Designing a minibinder for the probable neutral protease ARB_03949

An exposed hydrophobic patch poses a problem of fit: a binder must cover its nonpolar side chains while accommodating the polar groups around them. The site examined here, on probable neutral protease 2 homolog ARB_03949 from Arthroderma benhamiae, was a largely helical surface rich in leucine, isoleucine and phenylalanine, bordered by arginine and lysine.

Target sequence: TKIVGGSCNQNTLRATQNALGNSARLAQAASRAASQNAAKFQEYFRTNDANAKQRVIARLNSVARESSSANGGSTTYYCSDTMGGCKPRVLAYTLPSRNLVVNCPIYYNLPPLTKQCHAQDQATTTLHEFTHNPAVASPHCQDYAYGYQQCISLPAAKAVQNADNYALFANGMFYSLFTIIF

Starting binder, 89 residues: NELDSGALLPPEEVAARVAEIREADRRGTDYDEAAVERFLRRLVNQGDFQAIAEVLIAVKRRKRRRGESREEADREVEALLMYLMNNPQ

Backbone model:
């Protein structure tokens, strides 16, 4: 991922770099969990079909590679809305045809990485956006639903193609780590 | 570090290192704290949450055996995990 430095100040650059690192680690952990925890996979993706599982694993692995590839990969990342696509409640957006991700102003009001289950943070928002980039996740995800309750109500075919199901799964696996330790 | 960032620990090496730490915990013997922290950094970088949990449970139990309260051990282990997640290198 190549950050457009001219779109960043010191604080937004640091936040975006940190989110890329955490997004990569969360995607790697989610990929492992998809292969190892059938119950959690079923909860978030609404199936344990082997083909669906392999597609989810492949996407999470590709997100992890893209998010960990400093100054490389296929994605151009803007810290600020130079393209004018932000709306009042939009955290970030992707232009799939251009392999672009843009953070909106309210993205920076999120915590970097939350311990709260089903809550939003900078890391899982960035992970969510990478699933929309066809150079990273092919075929790229859609936005059929947002939030835990709506996402787990999707039929499996849509859940596997829904960006927020990936972000919620990654968040859920990080939350589970805390519940196991504490 | 370019070599560390490019290489994953093999599953069998992870399992062996976790088993050593769990054995030391079971026996109540000490382990090399610096080596455990370096191992945790590798586990964080490769997203191995199950192995992280097993190691940190052992670290917490050792703190409790050494006289820390549950609350103190929890705070210190949580702070370590969040530090490693935000500073994995």
């Amino acid at each position: 991922t190549k950050i457009v430095g001219g779109s960043c100040n010191q604080n937004t650059l640091r936040a975006t770099q940190n989110a890329l690192g955490n997004s990569a680690r969360l995607a790697q952990a989610a990929s492992r969990a998809a292969s190892q925890n059938a119950a959690k996979f079923q909860e978030y993706f609404r199936t344990n079909d082997a083909n669906a599982k392999q597609r989810v694993i492949a996407r999470l692995n590709s997100v992890a590679r893209e998010s960990s590839s400093a100054n490389g990969g296929s994605t151009t990342y803007y810290c600020s809305d130079t393209m004018g696509g932000c709306k009042p409640r939009v955290l970030a957006y992707t232009l799939p045809s251009r392999n672009l991700v843009v953070n909106c102003p309210i993205y920076y009001n999120l915590p970097p990485l939350t311990k709260q289950c089903h809550a939003q943070d900078q890391a899982t928002t960035t992970l969510h956006e990478f699933t929309h980039n066809p150079a990273v996740a092919s075929p790229h995800c859609q936005d059929y639903a947002y939030g835990y309750q709506q996402c787990i109500s999707l039929p499996a075919a849509k859940a596997v193609q829904n960006a927020d199901n990936y972000a919620l799964f990654a968040n859920g696996m990080f939350y589970s780590l805390f519940t196991i330790i504490f | 570090n370019e070599l560390d960032s490019g290489a994953l620990l093999p599953p069998e090496e992870v399992a062996a290192r976790v088993a050593e730490i769990r054995e030391a915990d079971r026996r109540g013997t000490d382990y090399d704290e610096a080596a455990v922290e370096r191992f945790l950094r590798r586990l964080v970088n490769q997203g191995d949450f199950q192995a992280i949990a097993e190691v940190l449970i052992a670290v917490k139990r050792r703190k409790r055996r050494r006289g820390e309260s549950r609350e103190e051990a929890d705070r210190e282990v949580e702070a370590l995990l969040m530090y490693l997640m935000n500073n994995p290198q």

The binder met this surface mainly through helices 3 and 4 and the loop preceding helix 3. Each mutant was made from the working design, meaning the best design so far, and compared with it. All structures and binding effects were model predictions, and experiments might show something different. Below, target residues are always identified as such, and all others belong to the binder.

1. G47->M and D48->W altered the loop before helix 3. G47 had grazed target R25, Q28, A29 and R32, and D48 had formed a salt bridge with target R32. The predicted verdict was that the pair destabilized binding. M47 lay against target R25 and L26, and W48 against target R32, but the charge pair was gone and helix 4 lost contacts with target F174, L177 and F178. The added bulk may have shifted the binder on the patch.

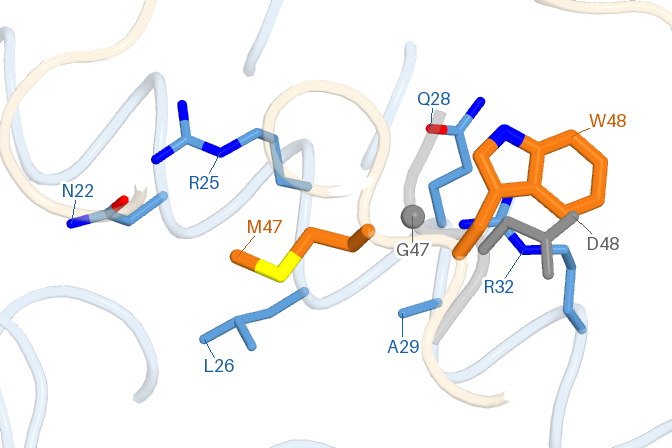
G47->M and D48->W near target R25, L26 and R32, with old side chains gray, new ones orange and target residues blue. These views use one predicted model apiece and draw its polar contacts as dashes; the text counts only contacts that most of the models share.

2. V44->Q replaced a helix 2 residue that brushed target R25. M85->I replaced a helix 4 residue that rested on target L113 and F174 and made a backbone hydrogen bond to target R25. The variant showed far poorer predicted binding, and no reliable pose emerged. A β-branched side chain may fit badly at position 85, although the glutamine could also have been responsible.

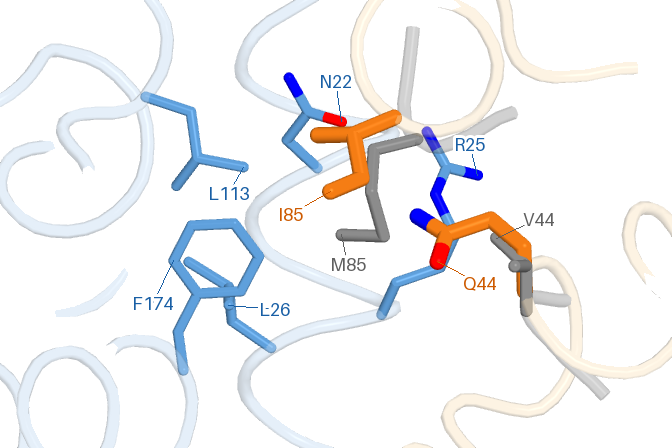
M85->I and V44->Q with target R25, L113 and F174.

3. V44->A and G47->A placed alanine at two positions that had only skimmed the surface around target R25. If tested, this mutant would be expected to come out behind the working design. A47 packed against target R25 and hydrogen-bonded through its backbone to target R32, but D48 lost its salt bridge and I52 left target L177. Trimming V44 may have loosened the binder's own packing.

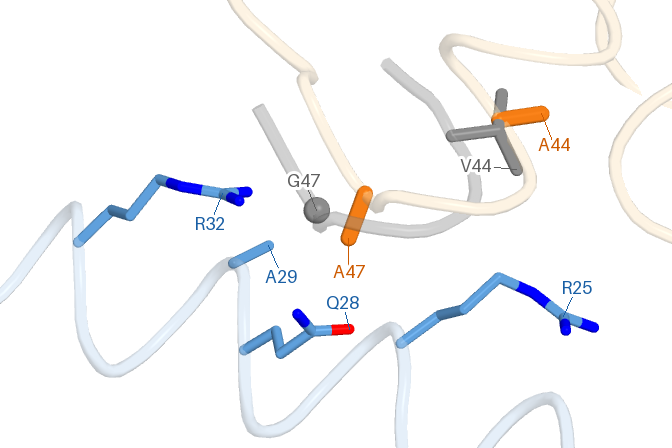
G47->A and V44->A with target R25, Q28, A29 and R32.

4. G47->A, at the lightly touching loop position, was paired with E78->Y in helix 4. E78 had lain against target F178 and F182 and formed a salt bridge with target K115. In terms of predicted binding, the pair was neither a gain nor a loss. A47 again engaged target R25 and R32, and Y78 kept the glutamate's packing partners. The salt bridges from positions 48 and 78 both disappeared, suggesting that they were either minor or offset by the new interactions.

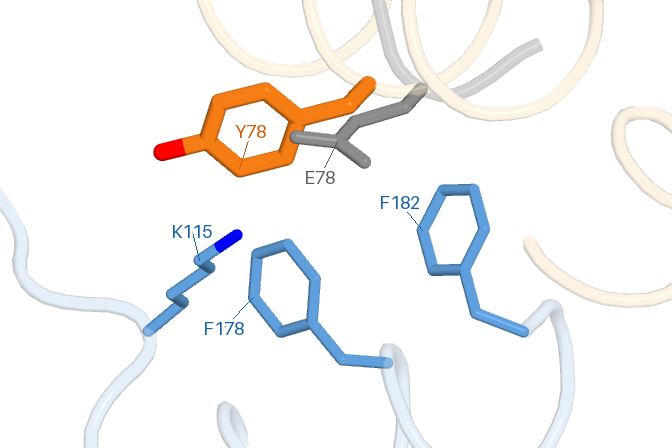
E78->Y with target K115, F178 and F182.

5. A53->I, E78->W and M85->E were combined. A53, in helix 3, had touched target I180, while E78 and M85 had together covered target L113, K115, F174, F178 and F182. As a result of these substitutions, much of the predicted affinity was lost. The binder could not be placed with confidence. Burying a carboxylate at position 85 would plausibly be costly, but crowding by the other two residues could not be excluded.

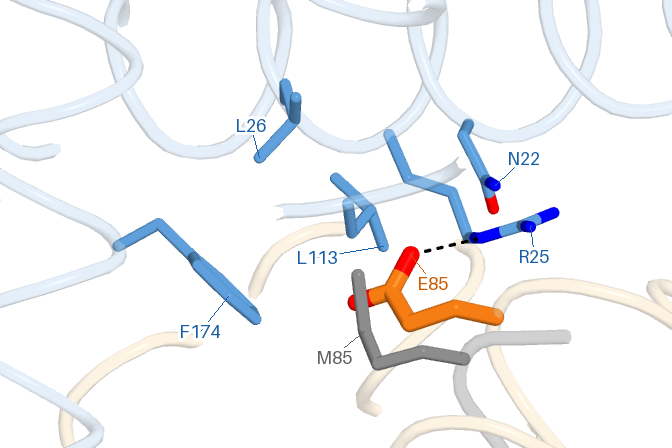
M85->E with target R25, L26, L113 and F174.

6. V77->I added one carbon to a helix 4 residue that leaned on target F182. The substitution was judged neutral for predicted binding. I77 touched the same ring, while M82 lost contact with target F178. The larger side chain found no new partner, which probably explained the lack of benefit.

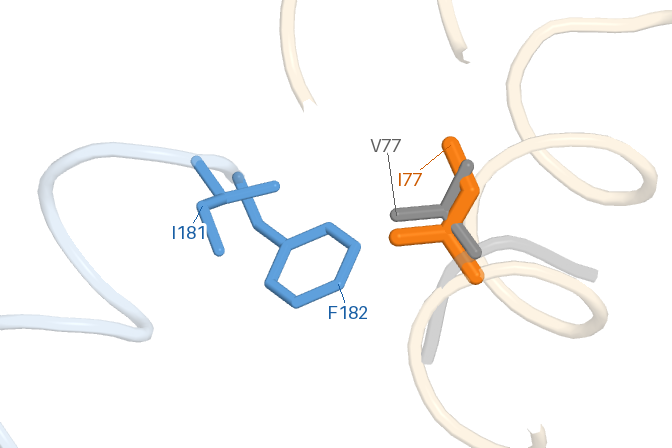
V77->I with target I181 and F182.

7. G47->A in the loop accompanied I52->V and V77->A, which shortened side chains resting on target L177 and F182, respectively. This variant showed poorer predicted binding. A47 engaged target R25, Q28 and R32, and A77 still reached target F182, but V52 had no lasting contact. Despite some gains elsewhere, F49 also lost target M173 and D48 its salt bridge. Thinner hydrophobic coverage was a likely cause, though no single substitution could be blamed.

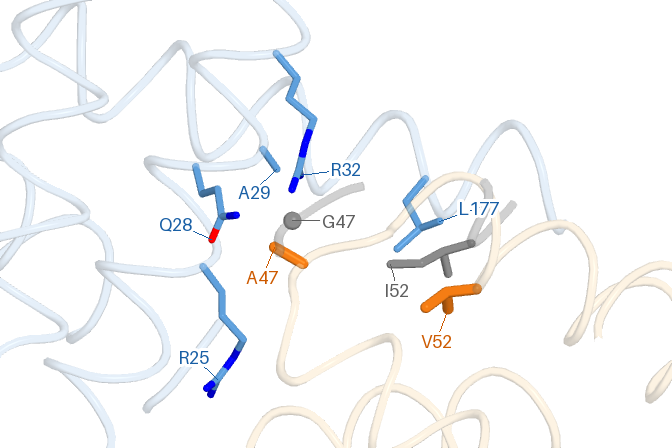
G47->A and I52->V with target R25, Q28, R32 and L177.

8. D74->Y put an aromatic ring in helix 4, where aspartate had touched target F182. If tested, the mutant should come out level with the working design, according to the prediction. Y74 covered target I181 and F182, and K60 and R70 gained contacts with target F182. However, V77 and E78 lost that residue and A53 lost target I180, so the tyrosine appeared mainly to redistribute the packing.

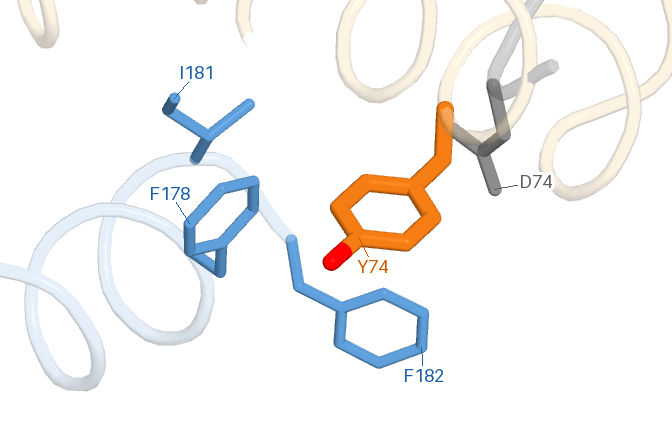
D74->Y with target F178, I181 and F182.

9. F49->L and I57->L changed helix 3. F49 had spanned target L26, A29, M173, F174 and L177, and I57 had touched target I180. For predicted binding, the pair was a step backward from the working design. L57 reached target I180 and I181, but L49 retained only target A29. Loss of the ring was the likelier cause, since leucine no longer bridged the two helical segments of the site.

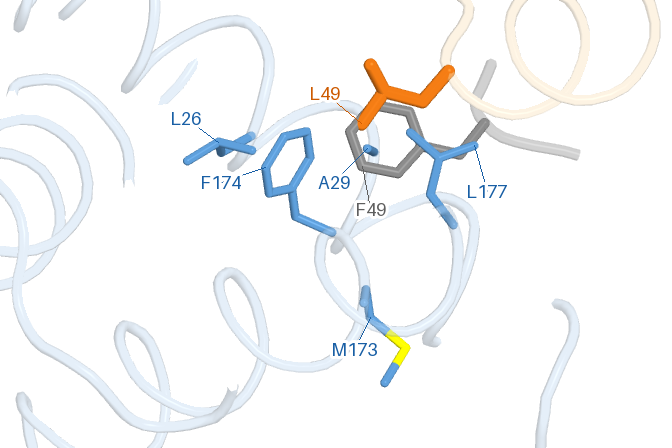
F49->L with target L26, A29, M173, F174 and L177.

10. N86->Y replaced a residue late in helix 4 that had hydrogen-bonded to target N22. As a result, predicted affinity was neither gained nor lost. Y86 settled against target P112 and L113, and E2 picked up target R65 and S69, while the D48 salt bridge opened. The new contacts may simply have balanced the polar ones given up.

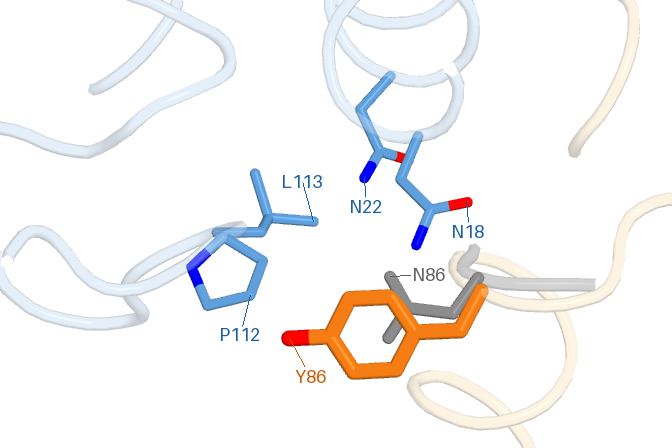
N86->Y with target N18, N22, P112 and L113.

11. E37->F, L56->F and E78->Y introduced rings into helices 2, 3 and 4. E37 had made no regular target contact, L56 had touched target I181, and E78 had paired with target K115. The computed verdict was destabilizing for binding. F37 found no partner, F56 still met only target I181, Y78 left target K115, and M82 lost target F174 and F178. Because Y78 had been tolerated in mutant 4, crowding at position 56 was a reasonable but unproven explanation.

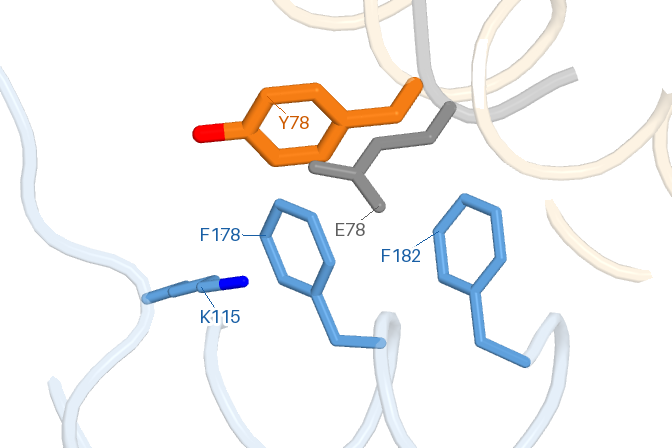
E78->Y with target K115, F178 and F182.

12. F49->P, E78->H and M85->E replaced the ring spanning the site, the partner of target K115, and the methionine on target L113 and F174. The variant showed much poorer predicted binding and had no dependable pose. Proline removed the aromatic surface and may have distorted the start of helix 3, while glutamate again brought charge to a nonpolar position. Their effects could not be separated from each other or from that of the histidine.

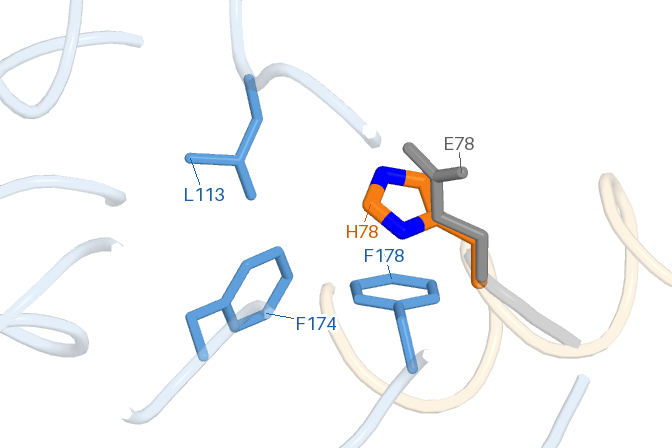
E78->H with target L113, F174 and F178, the old binder laid onto the new pose.

13. G47->E alone put a charged side chain where glycine had lightly touched target R25, Q28, A29 and R32. If tested, it would be expected to fall far behind the working design. No trustworthy pose was available to explain why. Although the nearby arginines might seem to invite an acid, the loop probably lay too close to the target helix to accommodate a long side chain that needs hydration.

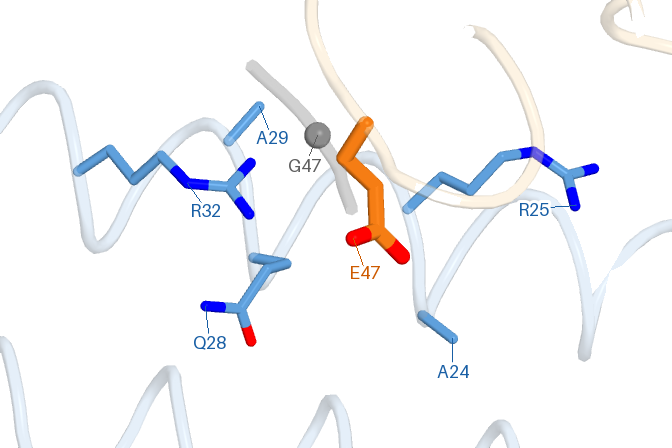
G47->E with target A24, R25, Q28, A29 and R32.

14. D48->E lengthened the loop residue that paired with target R32. In terms of modelled binding, this was neither an advance nor a setback. E48 preserved the salt bridge and the G47 backbone gained a hydrogen bond to target R32, while M82 lost target F174 and N86 lost target N22. The flexible arginine presumably adjusted to either length of acid.

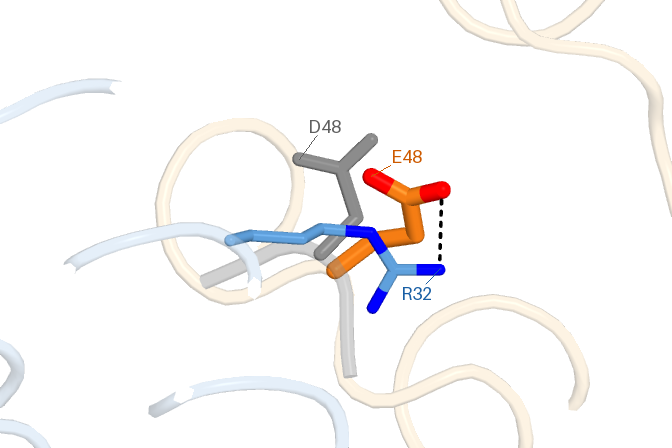
D48->E with target R32.

15. G47->I, F49->L and M85->W changed the glycine near target R25 and two residues that had shared target F174. As a result, predicted affinity was lost. I47 packed along target R25, Q28 and A29, and W85 covered target R25, L26, L113 and F174 and hydrogen-bonded to target N22. Yet L49 held only target A29 and M173, and D48 parted from target R32. Losing the F49 ring or crowding the loop may have outweighed whatever the tryptophan offered.

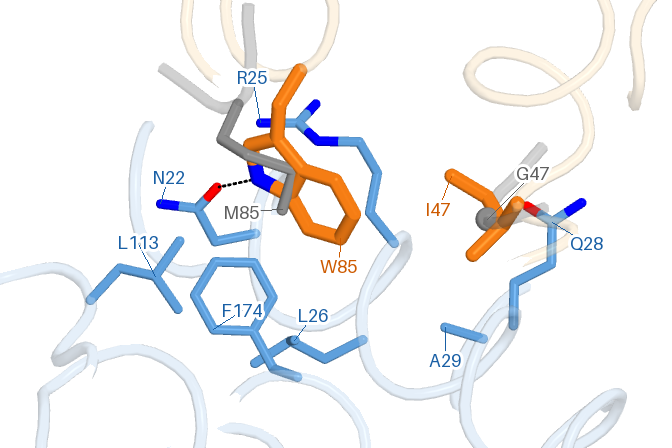
M85->W and G47->I with target N22, R25, L26, Q28, A29, L113 and F174.

16. M85->F alone replaced the methionine lying on target L113 and F174. The predicted verdict was stabilizing for binding, and this mutant became the working design. F85 kept both contacts and the backbone hydrogen bond to target R25, and it also packed against that arginine. N45 gained a hydrogen bond to target R25, while N86 lost its bond to target N22. A broad, rigid ring probably filled this nonpolar space better than a flexible methionine.

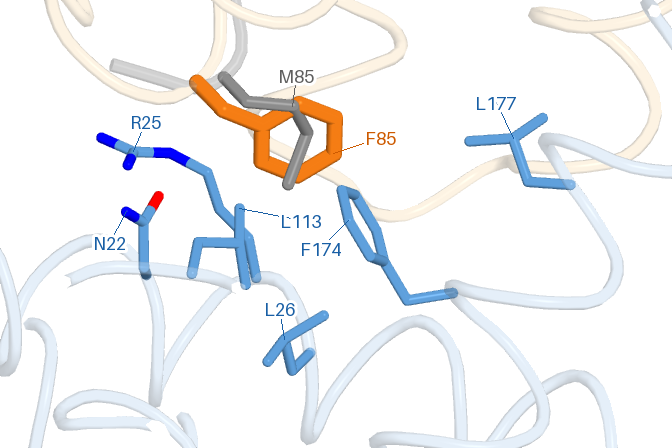
M85->F with target R25, L113, F174 and L177.

17. G47->A and L56->A were added to the design carrying F85. The glycine had skimmed the helix bearing target R25, and the leucine had rested on target I181. The variant showed slightly better predicted binding, and both substitutions were carried forward. A47 touched target R25 and Q28 and made a backbone hydrogen bond to target R32, while A56 retained target I181. K60 reached target F182 and F85 reached target L177, although some contacts lapsed, including that of F49 with target L26. Since earlier mutants with A47 had brought no gain, the benefit may have depended on A56 or on the presence of F85.

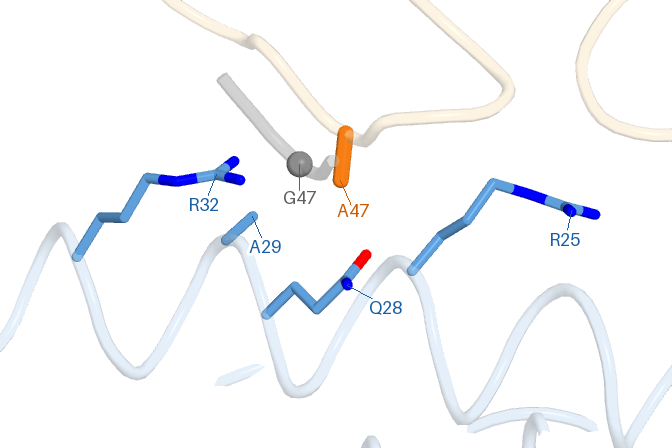
G47->A with target R25, Q28, A29 and R32.

18. L8->P and T29->E in loops, together with K63->L in helix 3, changed residues with no persistent target contact. If tested, this mutant would be expected to come out slightly ahead of the working design, and all three substitutions were kept. None of the new residues engaged the target, so contacts did not explain the gain. An effect on the binder's own fold was possible.

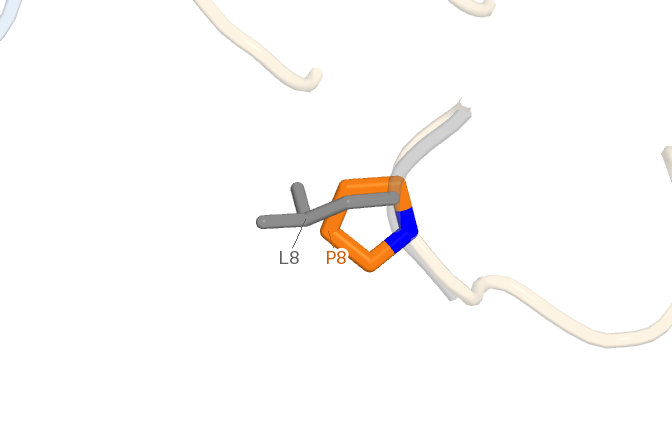
L8->P, with no target residue near enough to be drawn.

Mutant 18 was the best design overall, carrying L8->P, T29->E, G47->A, L56->A, K63->L and M85->F. Its predicted binding was far better than that of the starting design, and its interface was modelled with confidence.

Final sequence: NELDSGAPLPPEEVAARVAEIREADRRGEDYDEAAVERFLRRLVNQADFQAIAEVAIAVKRRLRRRGESREEADREVEALLMYLFNNPQ

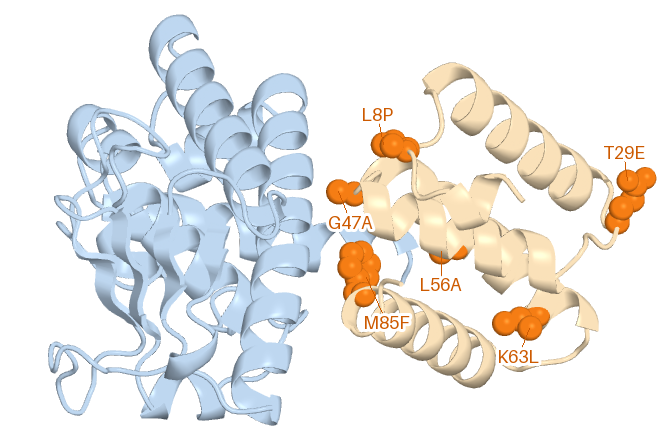
The whole final complex, with the target pale blue, the binder pale orange and side chains that differ from the start as orange spheres.

The predictions favored a hydrophobic face built around two phenylalanines: F49 on target A29, M173, F174 and L177, and F85 on target L113, F174 and L177. Aliphatic side chains completed that face, with I52 on target L177, A56 and I57 on target I181, V77 on target F182, and L81 and M82 on target F178. At its edges, the backbones of Q46 and A47 hydrogen-bonded to target R32, K60 bonded to the backbone of target I181, and E78 paired with target K115. The salt bridges appeared replaceable, and position 47 was best kept as glycine or alanine.

The clearest thing to avoid was glutamate at position 47. The predictions also disfavored bulky residues at 47, replacement of F49, shortening of I52, phenylalanine at 56, and glutamate or isoleucine at 85, although these were examined only in combination with other substitutions. Larger side chains at 74, 77 and 86 rearranged contacts without improving predicted binding.